# Nanobody edits against an Actinomycetes transposase

Target, a transposase from Actinomycetes (possibly one domain): MDSVQLELPIAPLRHPGPLGARLSIQERFEAFHQLNPWILDQLEALTADCVDRGLKRVGIGMLFEVLRWQYGRATHGEPWKLNNDFRSRYVRTLLELHPEWSPLFETRGLRSA

Starting nanobody, numbered sequentially: DVQLVESGGGLVQPGGSLRLSCAYSGSTDSIIGIDWYRQAPGKERELVAGILIFLGNYADSTNYADSVKGRFTISRDSAKNTVYLQMNSLKPEDTAVYYCNAGTYRDDEPDDYWGQGTQVTVSS

In silico complex, binder last:
């Protein structure tokens, strides 16, 4: 039985063209996500694996570094340029899909401010 | 900090085998993955094989350069904090200094750590 690959495969990042300085972070994130839908799928899979392994906490930065490592191998060294401001948007989206994962992403520094 | 110590290099005839070891220590919970690189004299350092340490999951947990696929196998023994590179069917073009590298992430900062390297020479 071959291994099952159910999520979108890793692909070279596509960047939206100039969006103008007036767009919010959320609007820029949505444009980026439309071009790179595989990122959310991969983050969801990585997060699910963390849960299956019994991890009680994980930082989104750690998940992105794992994904960056995988990206470099899968794309044979294509540039990894991802706006760090998008990380919290990915966390929100993951928690909309999986509200039960909220404790996984909580840290002492996760103040509602 | 992460420390890496390579061992297992040596002189071997074409068609022979060697097993390289990369022992890692220190802040090992920060390690994302361990890679083997090699560099022959006058050539650029090239990735040979890599293994994911933090999460081995849906994606490939190992990867190989095309030139070594089917001949080299990367593996790990987590109890010994060691990554191995089993090198079979060695060819003269595999002659190089082999380095292990740990990609790490801690306190929102990615980093790389390198070993000092081990010489592999494939010659009659």
């Amino acid at each position: 039985m071959d291994s099952v690959q159910l999520e979108l495969p890793i692909a070279p990042l596509r960047h939206p063209g100039p969006l103008g300085a007036r767009l919010s972070i959320q609007e820029r994130f949505e444009a980026f996500h439309q071009l790179n839908p595989w990122i959310l799928d991969q983050l969801e899979a990585l997060t699910a694996d963390c849960v299956d392994r019994g991890l009680k906490r994980v930082g989104i930065g750690m998940l992105f570094e794992v994904l960056r490592w995988q990206y470099g191998r899968a794309t044979h060294g294509e540039p990894w340029k991802l706006n760090n401001d998008f990380r919290s948007r990915y966390v929100r989206t993951l928690l909309e899909l999986h509200p039960e994962w909220s404790p996984l992403f909580e840290t002492r520094g996760l103040r509602s401010a | 900090d992460v420390q890496l110590v390579e061992s297992g290099g040596g002189l071997v005839q074409p068609g022979g085998s060697l097993r390289l070891s990369c022992a890692y220590s220190g802040s090992t919970d920060s390690i994302i993955g361990i890679d083997w690189y090699r560099q022959a004299p006058g050539k650029e350092r090239e990735l040979v094989a890599g293994i994911l340490i933090f999460l081995g999951n849906y994606a490939d947990s190992t990867n190989y350069a095309d030139s070594v696929k089917g001949r080299f196998t990367i593996s790990r023994d987590s109890a010994k904090n060691t990554v191995y590179l089993q090198m079979n069917s060695l060819k003269p073009e595999d002659t190089a200094v082999y380095y292990c590298n740990a990609g790490t992430y801690r306190d929102d900062e990615p980093d790389d750590y390198w070993g000092q390297g081990t010489q592999v020479t494939v010659s009659s």

Binding outcomes were judged from predicted structures, so both were computed rather than measured.

## Ile32Leu + Asn57Asp

Given Ile32Leu + Asn57Asp, the mutant was expected to fall short of the starting design in binding. Ile32 in CDR1 had packed against target Met62, Val66 and Trp69, and Asn57 in CDR2 against target Asp49. No reliable pose emerged. Repulsion between the two aspartates was plausible, but neither edit was isolated.

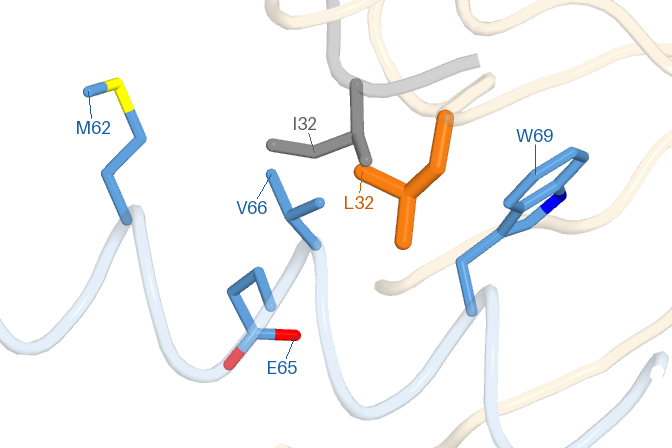
Ile32Leu beside target Met62, Val66 and Trp69, with the old side chain gray, the new orange and target residues blue. The close-ups each come from a single predicted structure, whose polar contacts are dashed; the text counts only contacts that most of the models share.

## Leu52Ile + Leu55Glu

Relative to the working design, still the starting sequence, Leu52Ile + Leu55Glu was predicted to bind worse. In CDR2, Leu52 had rested on target Val66 and Trp69, and Leu55 on target Leu46, Asp49 and Cys50. The mutant's placement was uncertain. Glutamate may have suited that partly greasy, partly acidic patch poorly.

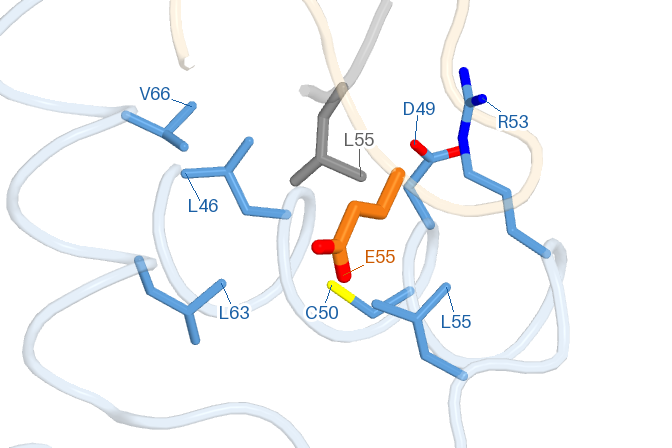
Leu55Glu, overlaid on the earlier pose, near target Leu46, Asp49 and Cys50.

## Tyr58Arg

Tyr58Arg improved predicted binding and entered the working design. Tyr58 in CDR2 had touched target Ala45, whereas arginine held no consistent contact in this model, so the contacts did not explain the gain.

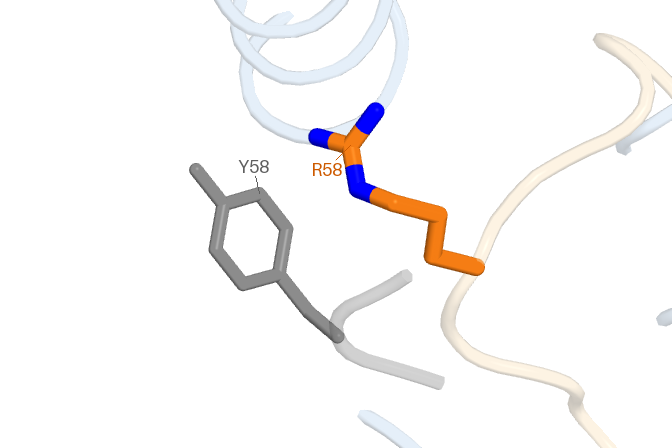
Tyr58Arg, with no target residue close enough to draw.

## Leu52Arg + Tyr105Asp

With Leu52Arg + Tyr105Asp, binding was expected to fall far below the working design's. Leu52 had covered target Val66 and Trp69, and Tyr105 in CDR3 had lain against target Gly61, Met62 and Glu65. No dependable pose remained. Both edits put charge on largely nonpolar contacts, and either could have been responsible.

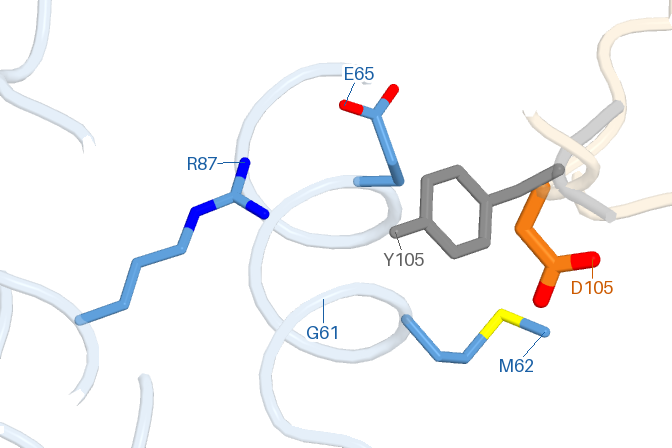
Tyr105Asp, overlaid on the earlier pose, near target Gly61, Met62 and Glu65.

## Leu55Tyr + Asn57Ser

Compared with the working design, Leu55Tyr + Asn57Ser was predicted to bind far worse. Binder Leu55 had contacted target Cys50 and Arg53, while Asn57 only grazed that arginine. The mutant could not be placed confidently. Tyrosine's bulk was a possible cause, though serine's part was unresolved.

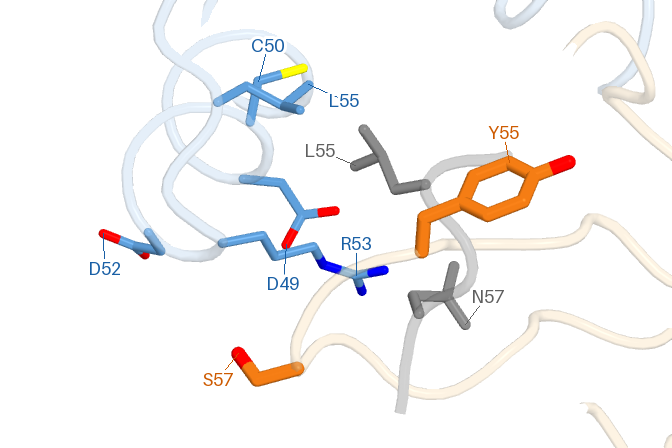
Leu55Tyr + Asn57Ser, overlaid on the earlier pose, near target Asp49, Cys50 and Arg53.

## Phe54Asp + Arg58Leu

Phe54Asp + Arg58Leu greatly weakened predicted binding. Phe54 in CDR2 had packed against target Cys50, Met62 and Val66, while Arg58 had no stable partner. The new pose was unreliable. Burying a carboxylate among nonpolar side chains is costly, which suggested, without proving, that Phe54Asp did more of the damage.

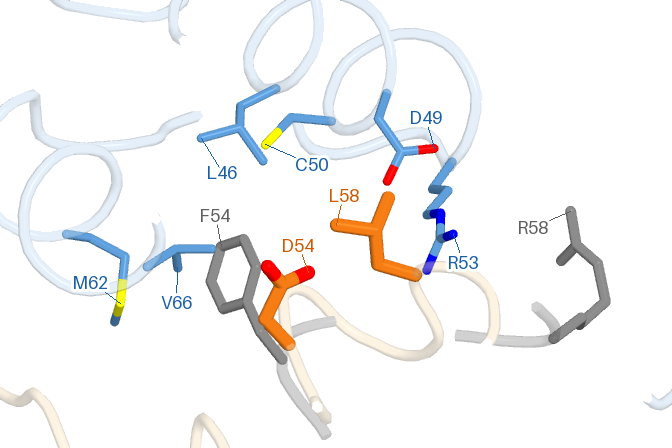
Phe54Asp + Arg58Leu, overlaid on the earlier pose, near target Cys50, Met62 and Val66.

## Tyr105Phe

Given Tyr105Phe, the mutant was expected to bind far less well than the working design. Removing only the hydroxyl from the ring on target Gly61, Met62 and Glu65 left no trustworthy pose. The tyrosine had shown no hydrogen bond to the target, so its contacts did not account for this sensitivity.

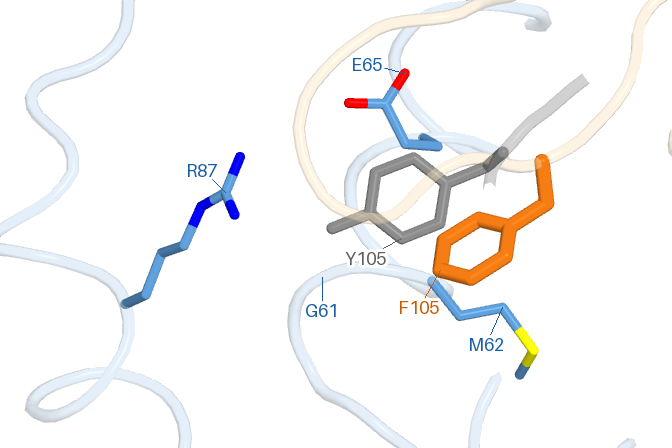
Tyr105Phe near target Gly61, Met62 and Glu65.

## Ile32Val + Gly103Leu

Relative to the working design, Ile32Val + Gly103Leu was predicted to bind better, and both edits were kept. Val32 retained isoleucine's contacts with target Met62, Val66 and Trp69 and added Glu65. In CDR3, Leu103 reached target Trp69, where glycine had made no lasting contact. More nonpolar cover for the indole may have helped, but credit could not be divided.

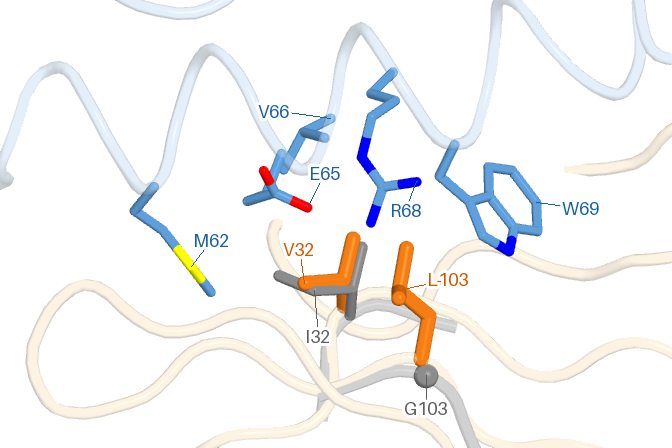
Ile32Val + Gly103Leu near target Met62, Glu65, Val66 and Trp69.

## Pro110Ala

Pro110Ala sharply weakened predicted binding. Pro110 in CDR3 had leaned on target Glu65, and the mutant had no well-defined pose. Proline restricts the backbone, so alanine may have loosened the loop in this sequence context.

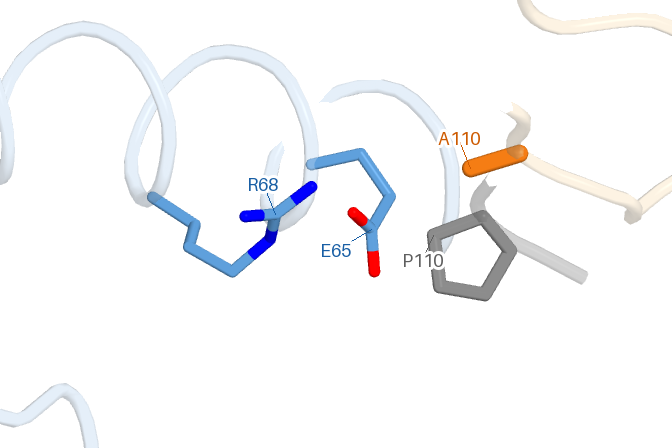
Pro110Ala near target Glu65 and Arg68.

## Phe54Met

With Phe54Met, the mutant was expected to trail the working design by a wide margin. The ring had sat among the target's Leu55, Val58, Met62 and Val66, and methionine gave no convincing pose. Together with the aspartate mutant, this suggested that the pocket needed a broad, rigid ring and that hydrophobicity alone was insufficient.

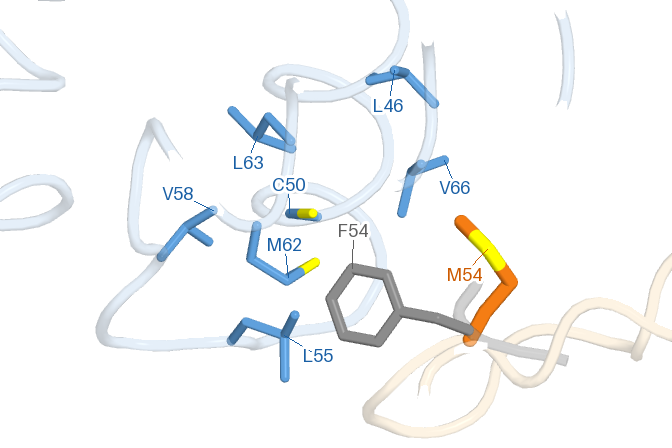
Phe54Met among target Leu55, Val58, Met62 and Val66.

## Leu55Trp

Against the working design, Leu55Trp was predicted to bind far worse. Binder Leu55 had fitted against target Leu46, Asp49, Cys50 and Arg53, with a backbone hydrogen bond to Arg53. The mutant's position was unresolved, perhaps because the indole was too large to lie against this helix.

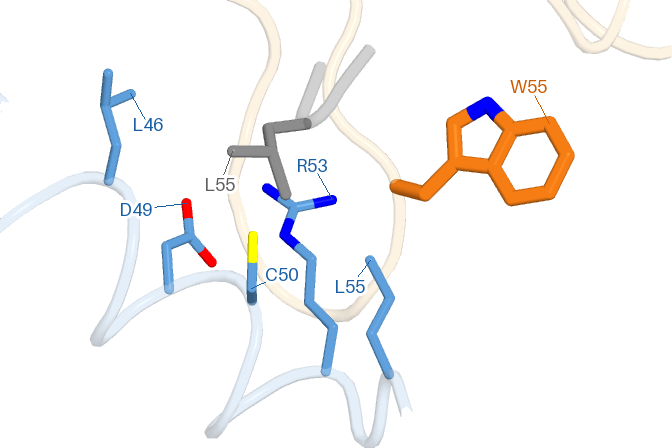
Leu55Trp, overlaid on the earlier pose, near target Leu46, Asp49, Cys50 and Arg53.

## Leu103Ile

Leu103Ile strengthened predicted binding and was carried forward. Leucine had packed on target Trp69, but isoleucine only brushed it, and binder Asp35 also lost its packing there. The contacts therefore offered no explanation, although a β-branched residue may have steadied CDR3.

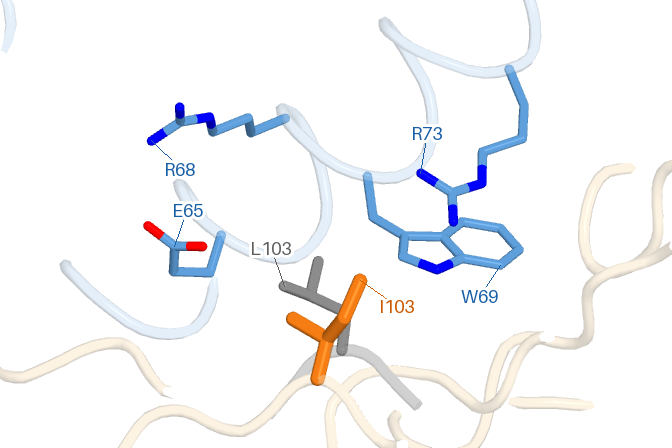
Leu103Ile near target Glu65, Arg68 and Trp69.

## Leu55Phe

Given Leu55Phe, binding was expected to fall well short of the working design's. Leucine's packing on target Leu46, Asp49, Cys50 and Arg53 gave way to an uncertain pose. With the glutamate, tyrosine and tryptophan mutants, this pointed to a site suited to a medium-sized aliphatic side chain.

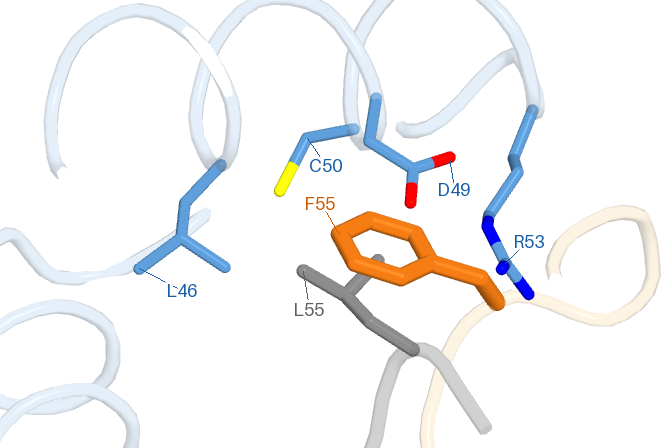
Leu55Phe, overlaid on the earlier pose, near target Leu46, Asp49, Cys50 and Arg53.

## Arg58Ile

Relative to the working design, Arg58Ile was predicted to bind worse. By this stage binder Arg58 packed on target Leu46 and formed a salt bridge with Asp49. Isoleucine merely skimmed target Arg53, and new packing of framework Leu47 on target Arg73 did not compensate. Losing the charge pair was the likely cost, consistent with arginine's earlier advantage over tyrosine.

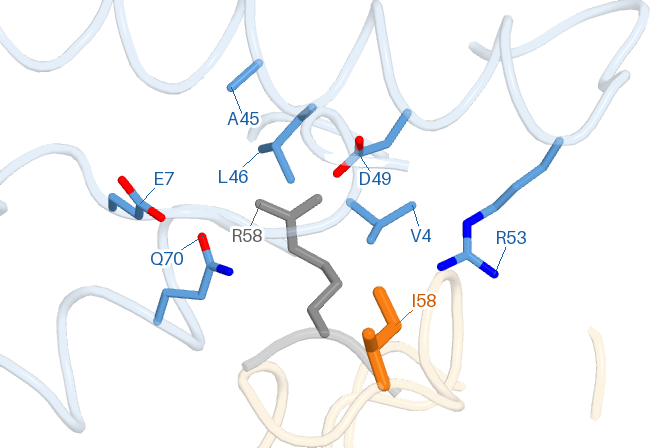
Arg58Ile near target Leu46, Asp49 and Arg53.

## Tyr105Ser

Tyr105Ser greatly reduced predicted binding. Serine kept a hydroxyl but lacked the ring that had covered target Gly61, Met62 and Glu65, and no credible pose resulted. Since phenylalanine had also fared badly, the position appeared to need both ring and hydroxyl.

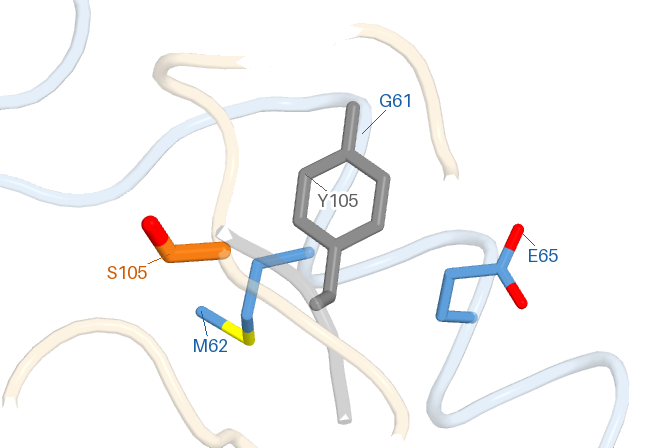
Tyr105Ser near target Gly61, Met62 and Glu65.

## Ile51Leu

With Ile51Leu, the mutant was expected to bind much more weakly than the working design. Both side chains at this CDR2 position made only glancing contact with target Trp69, leaving the loss unexplained. Isoleucine may have supported the shape of the loop.

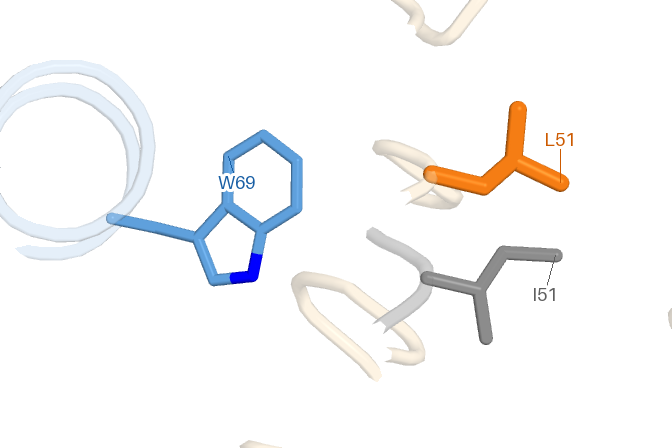
Ile51Leu near target Trp69.

## Gly33Ala + Pro110Ala

Compared with the working design, Gly33Ala + Pro110Ala was predicted to bind better, and both edits were retained. Marginal contacts became full packing, for Ala33 in CDR1 on target Trp69 and for Ala110 on target Glu65. Binder Val32 let go of target Trp69, but binder Asp35 gained a hydrogen bond to it and framework Asn63 packed against it. Framework Leu47 also reached target Arg73.

The methyl of Ala33 may have seated the indole more snugly. Pro110Ala alone had been unfavorable, but before Leu103Ile was introduced, so its effect appeared to depend on context and the gain could not be assigned to Gly33Ala alone.

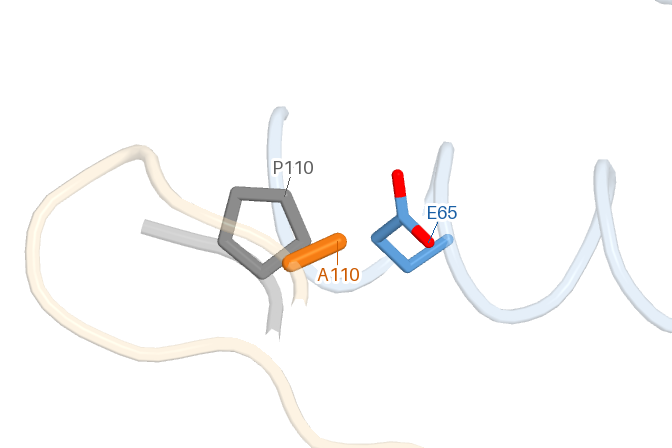
Pro110Ala beside target Glu65.

## The final design

The best design carried Ile32Val + Gly33Ala + Tyr58Arg + Gly103Ile + Pro110Ala. It was predicted to bind far better than the start, with a confidently modelled interface.

Final sequence: DVQLVESGGGLVQPGGSLRLSCAYSGSTDSIVAIDWYRQAPGKERELVAGILIFLGNRADSTNYADSVKGRFTISRDSAKNTVYLQMNSLKPEDTAVYYCNAITYRDDEADDYWGQGTQVTVSS

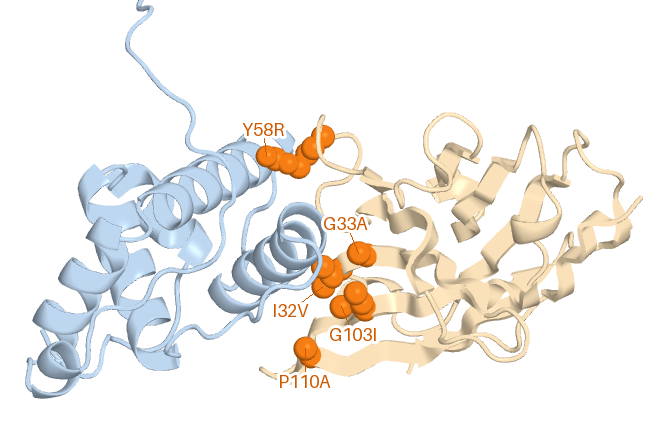
The final complex, with the target pale blue, the binder pale orange and side chains that differ from the start as orange spheres.

## What the predictions favored

The predictions favored closely fitted nonpolar side chains on a mostly helical surface. Binder Phe54 supplied an aromatic ring for the pocket of target Cys50, Leu55, Val58, Met62 and Val66. Binder Leu55 provided aliphatic packing along target Leu46, Asp49, Cys50 and Arg53, and Tyr105 laid a phenol over target Gly61, Met62 and Glu65. Binder Leu52 covered target Val66 and Trp69. Small side chains at binder positions 32, 33 and 110 completed the packing from target Met62 to Trp69, though their benefits were seen only in paired edits. Isoleucine was preferred to leucine at binder positions 51 and 103, despite little direct contact.

Polar pairs bordered this core. Binder Arg58 formed a salt bridge with target Asp49, and binder Asp35 formed one with target Arg73 while hydrogen-bonding to Trp69. Further hydrogen bonds joined the binder's Gly56 backbone, Asp60 and Asn63 to target Arg53, Gln70 and Arg73, respectively.

The predictions disfavored aromatics at binder position 55, replacement of Phe54 or Tyr105 even by similar residues, and loss of the positive charge at 58. Every mutant that put a charge at binder position 52, 54, 55, 57 or 105 also fared worse, although each carried a second edit.